Engineer: The target is a TfoX N-terminal domain-containing protein from Alphaproteobacteria: MGHDPKELQTVMAAACPPDLELGFRPMFGGIMGYAAGQAFASLSNVGLALKMTGADHAAMRAVPDVRPLRYEPDDPPSKSYLLVPDAMLSDRDSLRSWIARSAAGLKPTTRTPRKKLSEGK

The starting antibody Fv, numbered sequentially along each chain, is: VH: EVQLVQSGAEVKKPGASVKVSCKASGYTFTNYYIHWVRQAPGQGLEWIGGIDAGSGTPIYRRKFQGRVTMTADTSTSTVYMELSSLRSEDTAVYYCARQGEPAFGYWGQGTLVTVSS VL: DVQVTQSPSSLSASVGDRVTITCRSSQSNPQGYGNNLLSWYLHKPGKAPQLLIYEVDERASGVPDRFSGSGSGTDFTLTISSLQPEDFATYYCMQIDGNLVTFGQGTKVEIK

Predicted starting complex, target first:
Amino acid sequence: MGHDPKELQTVMAAACPPDLELGFRPMFGGIMGYAAGQAFASLSNVGLALKMTGADHAAMRAVPDVRPLRYEPDDPPSKSYLLVPDAMLSDRDSLRSWIARSAAGLKPTTRTPRKKLSEGK
Amino acid sequence: EVQLVQSGAEVKKPGASVKVSCKASGYTFTNYYIHWVRQAPGQGLEWIGGIDAGSGTPIYRRKFQGRVTMTADTSTSTVYMELSSLRSEDTAVYYCARQGEPAFGYWGQGTLVTVSS
Amino acid sequence: DVQVTQSPSSLSASVGDRVTITCRSSQSNPQGYGNNLLSWYLHKPGKAPQLLIYEVDERASGVPDRFSGSGSGTDFTLTISSLQPEDFATYYCMQIDGNLVTFGQGTKVEIK
């Protein structure tokens, strides 16, 4: 049985740390989750996957039933995205902790500050 | 293994239409978007649009809106791209590509479409 | 629409050289979302394009570690640490922003 991306969006938003600037955008049959404008979550029929880096990737990999994101059994596994198991989707406090760790591991952005709408071009 | 196999080369006159096919194998056809990308001689890659192979719902780049139609046939695991009102500028190699990650990981071999008087 | 500009348009290099190609996207979205859905492709005449890097810095399966990506915001870089004979090709960046796909104009890497 597959997951519904919109249902995953609701679960993720409800678990999200209150300080996190969480955004969502549709993307060709799925939903991408963003933390402060950087992609970090994939919401699709295969589940909710979080981008994890460094020590946090190893730590989340050690959680039971966590697996790398794959869309088909024979696809190469994602090097950074880890699927959240169903038990964790139901555990809001655990999910919140991993969302926070995923977002904290994102690289610093050099994008133009959000207030730059008045800049000329 | 994932494979996308396209129909053969086409020669068309201006004003005609062309329909290129892309037959998929080695994965669950209905779970993915298939995109179409072309390259005219001496030019770069240009995205035309994509189709949800499961629902048959297309999304077209605005430039091609009104001239392109994309369809999917789940019984044969094949997507089609039809481009109408052909011009010489439509001479290009046309590729299909499967989207999995937010990128195009698997590509067809390309189909040359030549539009000449 | 989002515009994606590569630099340089072409370059000449020798086997073993370090090559750097840049990709700059216009920022038409006030929130700035979607800019890190950027991928890099290698394209040789008569062959299909090949995915090298997705999400700025993730190497695709089977891609040698001499290829690396970096960047954030609107500025992104593909680096080839030591150019090999099979790397002479045209390179494209591609950005996904919602339901819009935009390719850079390409960078041709030629033998010196």
């Amino acid at each position: 049985m597959g997951h519904d991306p919109k249902e995953l969006q609701t679960v993720m938003a409800a678990a999200c740390p209150p300080d996190l600037e969480l955004g969502f955008r549709p993307m060709f049959g799925g939903i991408m989750g963003y933390a402060a404008g950087q992609a970090f979550a994939s919401l699709s029929n295969v589940g909710l996957a979080l981008k994890m880096t460094g020590a946090d990737h190893a730590a989340m990999r050690a959680v039971p039933d966590v697996r790398p994101l794959r869309y088909e059994p024979d696809d190469p596994p994602s090097k950074s995205y880890l699927l959240v198991p169903d038990a964790m989707l139901s555990d809001r406090d655990s999910l919140r902790s991993w969302i926070a760790r995923s977002a904290a591991g994102l690289k610093p952005t050099t994008r133009t500050p959000r207030k730059k709408l008045s800049e000329g071009k | 293994e994932v494979q996308l196999v396209q129909s053969g080369a086409e020669v068309k006159k201006p004003g005609a239409s062309v329909k290129v096919s892309c037959k998929a194998s080695g994965y669950t056809f209905t779970n993915y978007y298939i995109h179409w990308v072309r390259q005219a001689p001496g030019q770069g890659l240009e995205w035309i649009g994509g189709i949800d192979a499961g629902s048959g719902t297309p999304i077209y780049r605005r430039k091609f809106q009104g001239r392109v139609t994309m369809t999917a046939d789940t019984s044969t695991s094949t997507v089609y791209m039809e481009l109408s009102s052909l011009r010489s500028e439509d001479t290009a190699v046309y590729y299909c590509a499967r989207q999995g990650e937010p990128a195009f990981g698997y590509w067809g071999q390309g189909t040359l479409v030549t539009v000449s008087s | 629409d989002v515009q994606v500009t590569q630099s340089p348009s072409s370059l000449s290099a020798s086997v073993g050289d370090r090559v750097t190609i840049t990709c700059r996207s216009s920022q038409s979205n006030p929130q700035g979302y979607g800019n890190n859905l950027l991928s890099w492709y290698l394209h040789k005449p008569g062959k299909a394009p090949q995915l090298l890097i997705y999400e700025v810095d993730e190497r695709a399966s089977g891609v040698p570690d001499r290829f690396s990506g970096s960047g954030s915001g609107t500025d992104f870089t593909l680096t080839i640490s030591s150019l090999q004979p099979e790397d002479f090709a045209t390179y494209y960046c591609m950005q996904i922003d919602g339901n819009l796909v935009t390719f850079g104009q390409g960078t041709k890497v030629e033998i010196k």

What does the site look like?

Analyst: Binder residues carry VH or VL; unprefixed ones are the target's. Both chains surround F28, with further contacts around M27, A39, K51, E72 and D75. Every structure here is a computer model and every outcome a prediction, not a measurement.

Engineer: The first candidate is VL N36L + VL R59Q. The asparagine touches Q38 and hydrogen-bonds to A39's backbone; the arginine's backbone bonds to K79, a like charge. Improvement or liability?

Analyst: A severe predicted liability. No reliable pose emerges, so contacts cannot explain it, though leucine could not make that side-chain bond to A39.

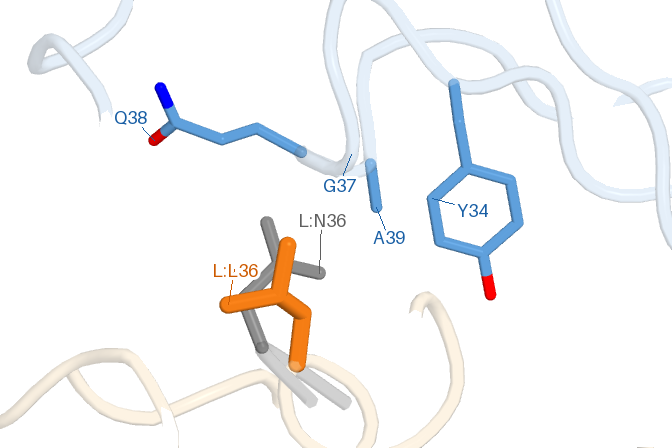
VL N36L near Q38 and A39, with the old side chain gray, the new orange and target residues blue. Dashes in these pictures mark polar contacts in a single prediction; the text counts only contacts that most of the models share.

Engineer: In VH G100Y + VL R59Y, the glycine grazes Y71 and the arginine adjoins K79. Is the effect on affinity positive, negative or null?

Analyst: Positive, as modelled, making this the incumbent. VH Y100 hydrogen-bonds to P76's backbone and VH Y106 to D75, while VL Y59 only brushes K79. Added bonds, reduced repulsion or both may help.

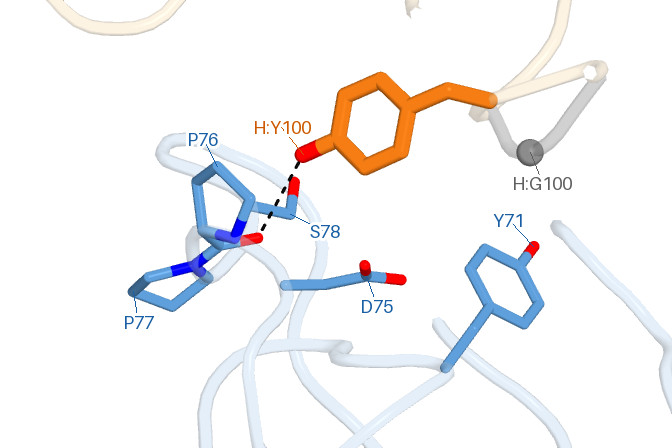
VH G100Y near Y71, D75 and P76.

Engineer: VL N29 grazes R25 and G37, and VL S61 rests on P76. What does VL N29G + VL S61P do to the interaction?

Analyst: Nothing notable is predicted. Proline keeps the P76 contact. VL Q31 gains bonds to A36 and G37, perhaps offsetting the one VH Y100 loses.

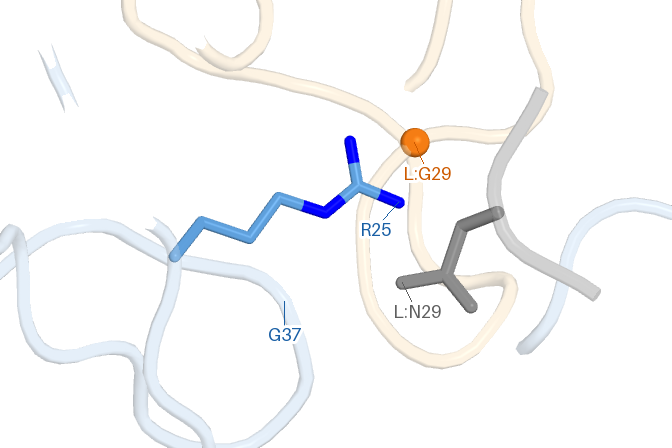
VL N29G near R25 and G37.

Engineer: VL L37 lies against M32 and A39; VL E55 salt-bridges K51 and hydrogen-bonds to Y81. Does VL L37Y + VL E55S help or hurt?

Analyst: It hurts predicted binding. Tyrosine meets M27 and M32, but serine makes no lasting contact. Either the lost charge or the added bulk could be responsible.

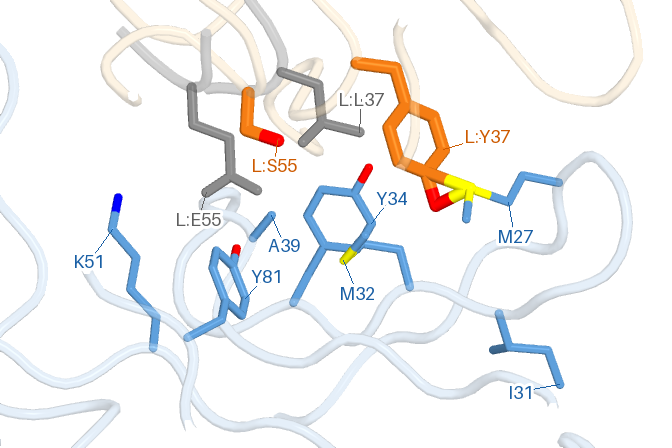
VL L37Y + VL E55S near M32, K51 and Y81.

Engineer: VH N31 skims N45 and E72; VL Y33 contacts A36 and G37 and bonds to R111. Is VH N31H + VL Y33I positive, negative or null?

Analyst: Null, by prediction. Histidine stays marginal and isoleucine only grazes G37 and R111, suggesting this tyrosine's contacts are dispensable.

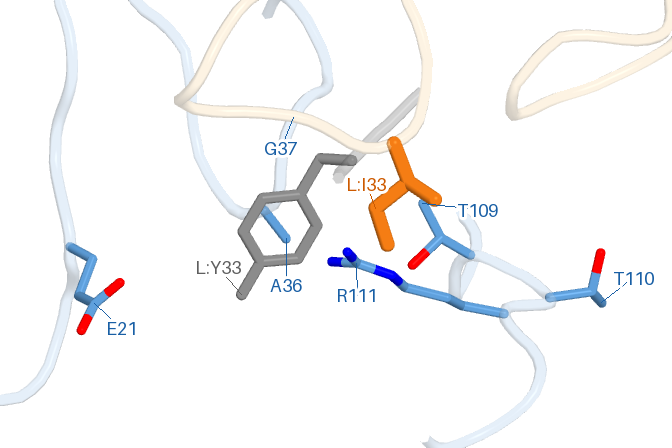
VL Y33I near A36, G37 and R111.

Engineer: VL D57 salt-bridges K107, and VL I96 sits against M27 and F28. Say what VL D57Q + VL I96D does to the interaction.

Analyst: It loosens the modelled interaction greatly, leaving no trustworthy pose. Placing a charge against two hydrophobic side chains is a plausible cause.

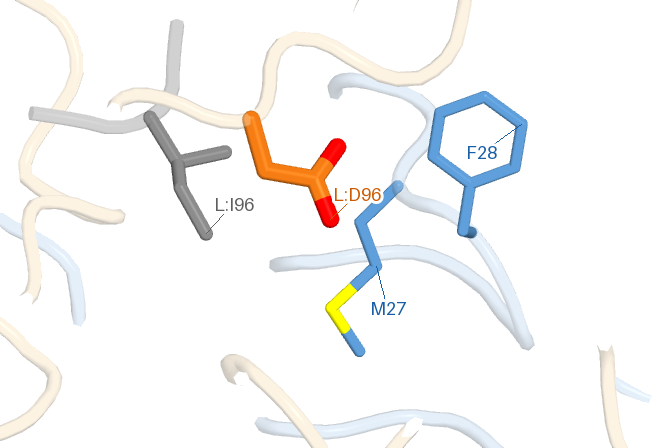
VL I96D near M27 and F28.

Engineer: VL Y54 brushes S78; VL N99 touches F28 and bonds to its backbone. Does VL Y54H + VL N99D improve binding or impair it?

Analyst: Neither; it's predicted to be neutral. Histidine has no stable contact, and aspartate keeps both F28 interactions, so apparently little is lost.

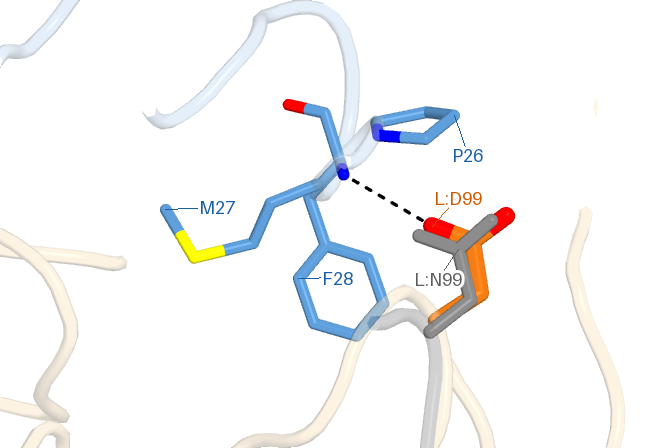
VL N99D near P26, M27 and F28.

Engineer: VL Y54T + VL A60L replaces that same tyrosine and an alanine with no regular target partner. Positive, negative or null?

Analyst: Null in the models. Neither new residue engages the target, which probably explains the tolerance.

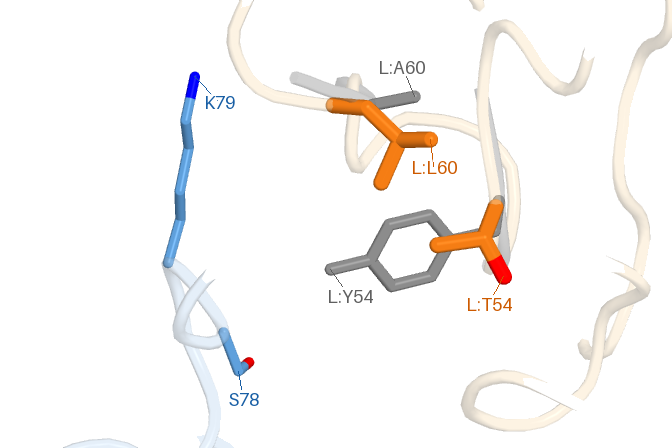
VL Y54T + VL A60L with S78 and K79.

Engineer: VH T28 hydrogen-bonds to E72, and VL N36 to A39's backbone. How does VH T28Y + VL N36F affect the interaction?

Analyst: It's expected to loosen it. Tyrosine holds E72 through its own backbone, while phenylalanine lies on G37 and Q38 without the A39 bond, the likelier cost.

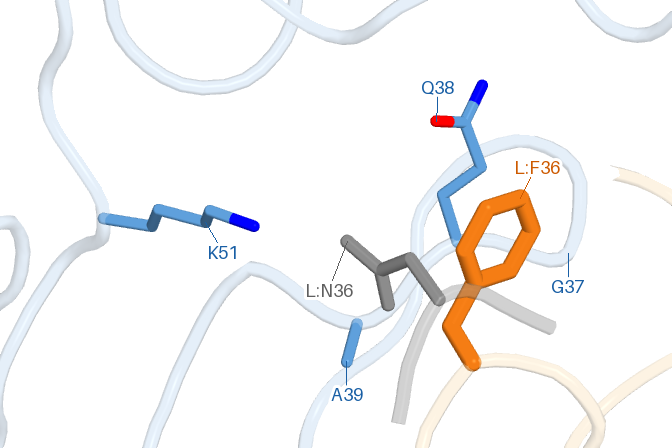
VL N36F near G37, Q38 and A39.

Engineer: VL Y33R + VL E55D changes the tyrosine by A36, G37 and R111 and the glutamate holding K51 and Y81. Improvement or liability?

Analyst: Neither, as computed. Arginine reaches T109 but approaches the positive R111, and aspartate scarcely reaches K51 or Y81. The contacts don't explain why this costs so little.

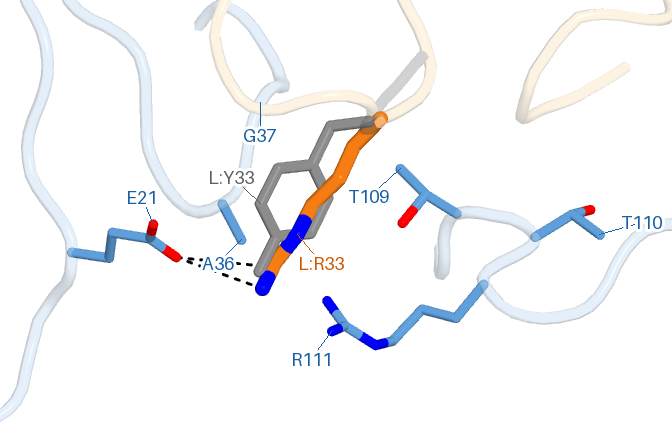
VL Y33R near T109 and R111.

Engineer: VH Y32 touches Y71 and bonds to E72; VH P102 rests on M27. Is the effect of VH Y32H + VH P102A positive, negative or null?

Analyst: Strongly positive in the predictions, and this becomes the incumbent. Histidine keeps the E72 bond, alanine still meets M27, and VH T28 regains a backbone bond to E72. Smaller residues may let the loops settle better, but neither mutation can be credited alone.

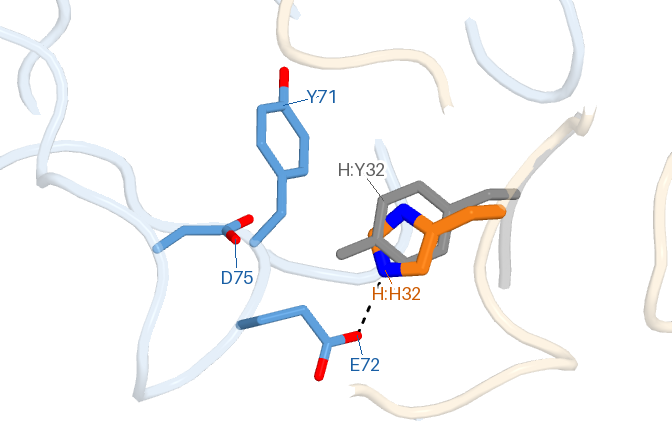
VH Y32H near Y71, E72 and D75.

Engineer: VH R98 salt-bridges D75, and VL G32 skims R111 and T112. What does VH R98E + VL G32E do to the interaction?

Analyst: It loosens the predicted interaction sharply. VL E32 gains a salt bridge to R25, but VH E98 disengages and VH Y106 loses its D75 bond. An acid facing D75 is probably repelled.

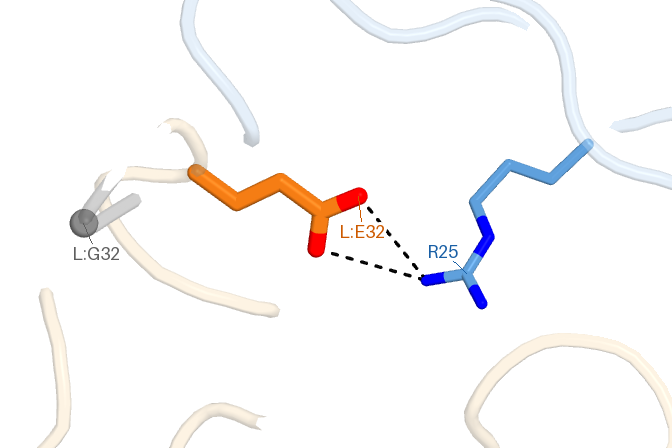
VL G32E near R25, with the old binder laid onto the new pose.

Engineer: VH I59 contacts F28, and VL N36 still holds Q38 and A39. Does VH I59F + VL N36H improve binding, or is it a liability?

Analyst: A predicted liability. Phenylalanine keeps the F28 contact; histidine touches Q38 but lacks the A39 bond. Every candidate replacing VL N36 has suffered, which implicates it, though always alongside another mutation.

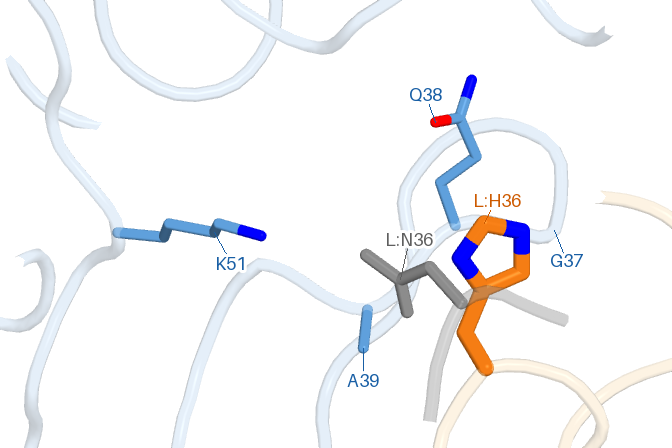
VL N36H near Q38 and A39.

Engineer: VL G32D + VL D57Q replaces the glycine skimming R111 and T112 and the aspartate paired with K107. Positive, negative or null?

Analyst: Null, as modelled, though neither new residue holds the target. The K107 bridge looks expendable, pointing to VL I96D in that earlier setback. Tolerance of an acid at VL 32 similarly points to VH R98E.

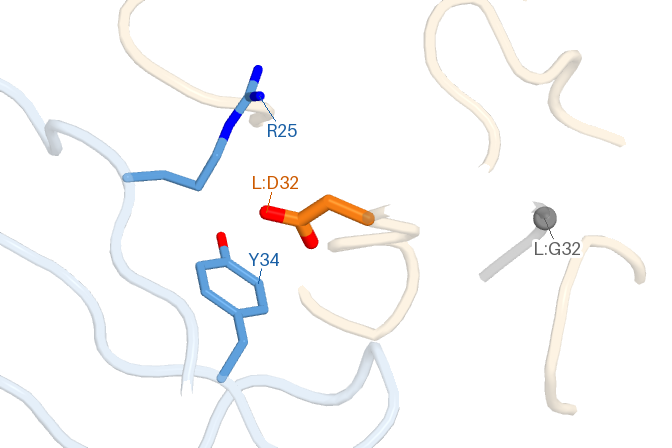
VL G32D with R25 and Y34, the old binder laid onto the new pose.

Engineer: VH Q99 lies against F28, while VL P30 has no consistent contact. Say what VH Q99L + VL P30G does to the interaction.

Analyst: It tightens the predicted interaction, giving a new incumbent. Leucine stays against F28, and glycine stays clear of the target. A nonpolar side chain plausibly suits that ring better, although added loop flexibility could contribute.

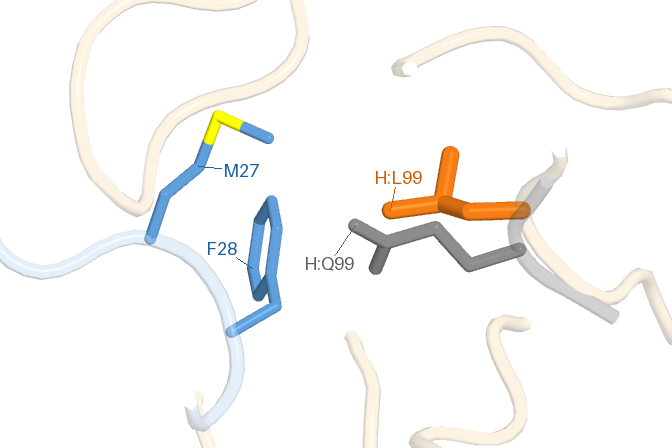
VH Q99L near M27 and F28.

Engineer: Which design is best overall?

Analyst: That incumbent, predicted to bind far better than the start. It carries VH Y32H + VH Q99L + VH G100Y + VH P102A + VL P30G + VL R59Y: VH: EVQLVQSGAEVKKPGASVKVSCKASGYTFTNHYIHWVRQAPGQGLEWIGGIDAGSGTPIYRRKFQGRVTMTADTSTSTVYMELSSLRSEDTAVYYCARLYEAAFGYWGQGTLVTVSS VL: DVQVTQSPSSLSASVGDRVTITCRSSQSNGQGYGNNLLSWYLHKPGKAPQLLIYEVDEYASGVPDRFSGSGSGTDFTLTISSLQPEDFATYYCMQIDGNLVTFGQGTKVEIK

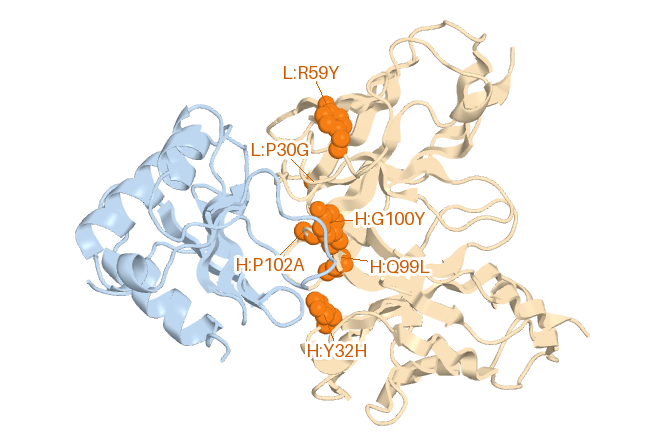
The whole final complex, with the target pale blue, the binder pale orange and side chains differing from the start as orange spheres.

Engineer: What does this target want from a binder?

Analyst: The predictions favor a largely hydrophobic, aromatic enclosure for F28, including VH Y33, VH W47, VH L99, VL I96 and VL V101. Around it they favor matched polar partners: VH T28 and VH H32 for E72, a positive VH R98 for D75, VH Y100 for P76's backbone and VL N36 for A39's. A small residue at VH 102 and an acid at VL 55 also appear suitable, though paired mutations make each assignment an inference. VL 33, VL 54 and VL 57 look permissive. The models disfavor acids at VL 96 or VH 98, bulkier replacements for VL N36, and enlarging VL 37 while removing the charge at VL 55.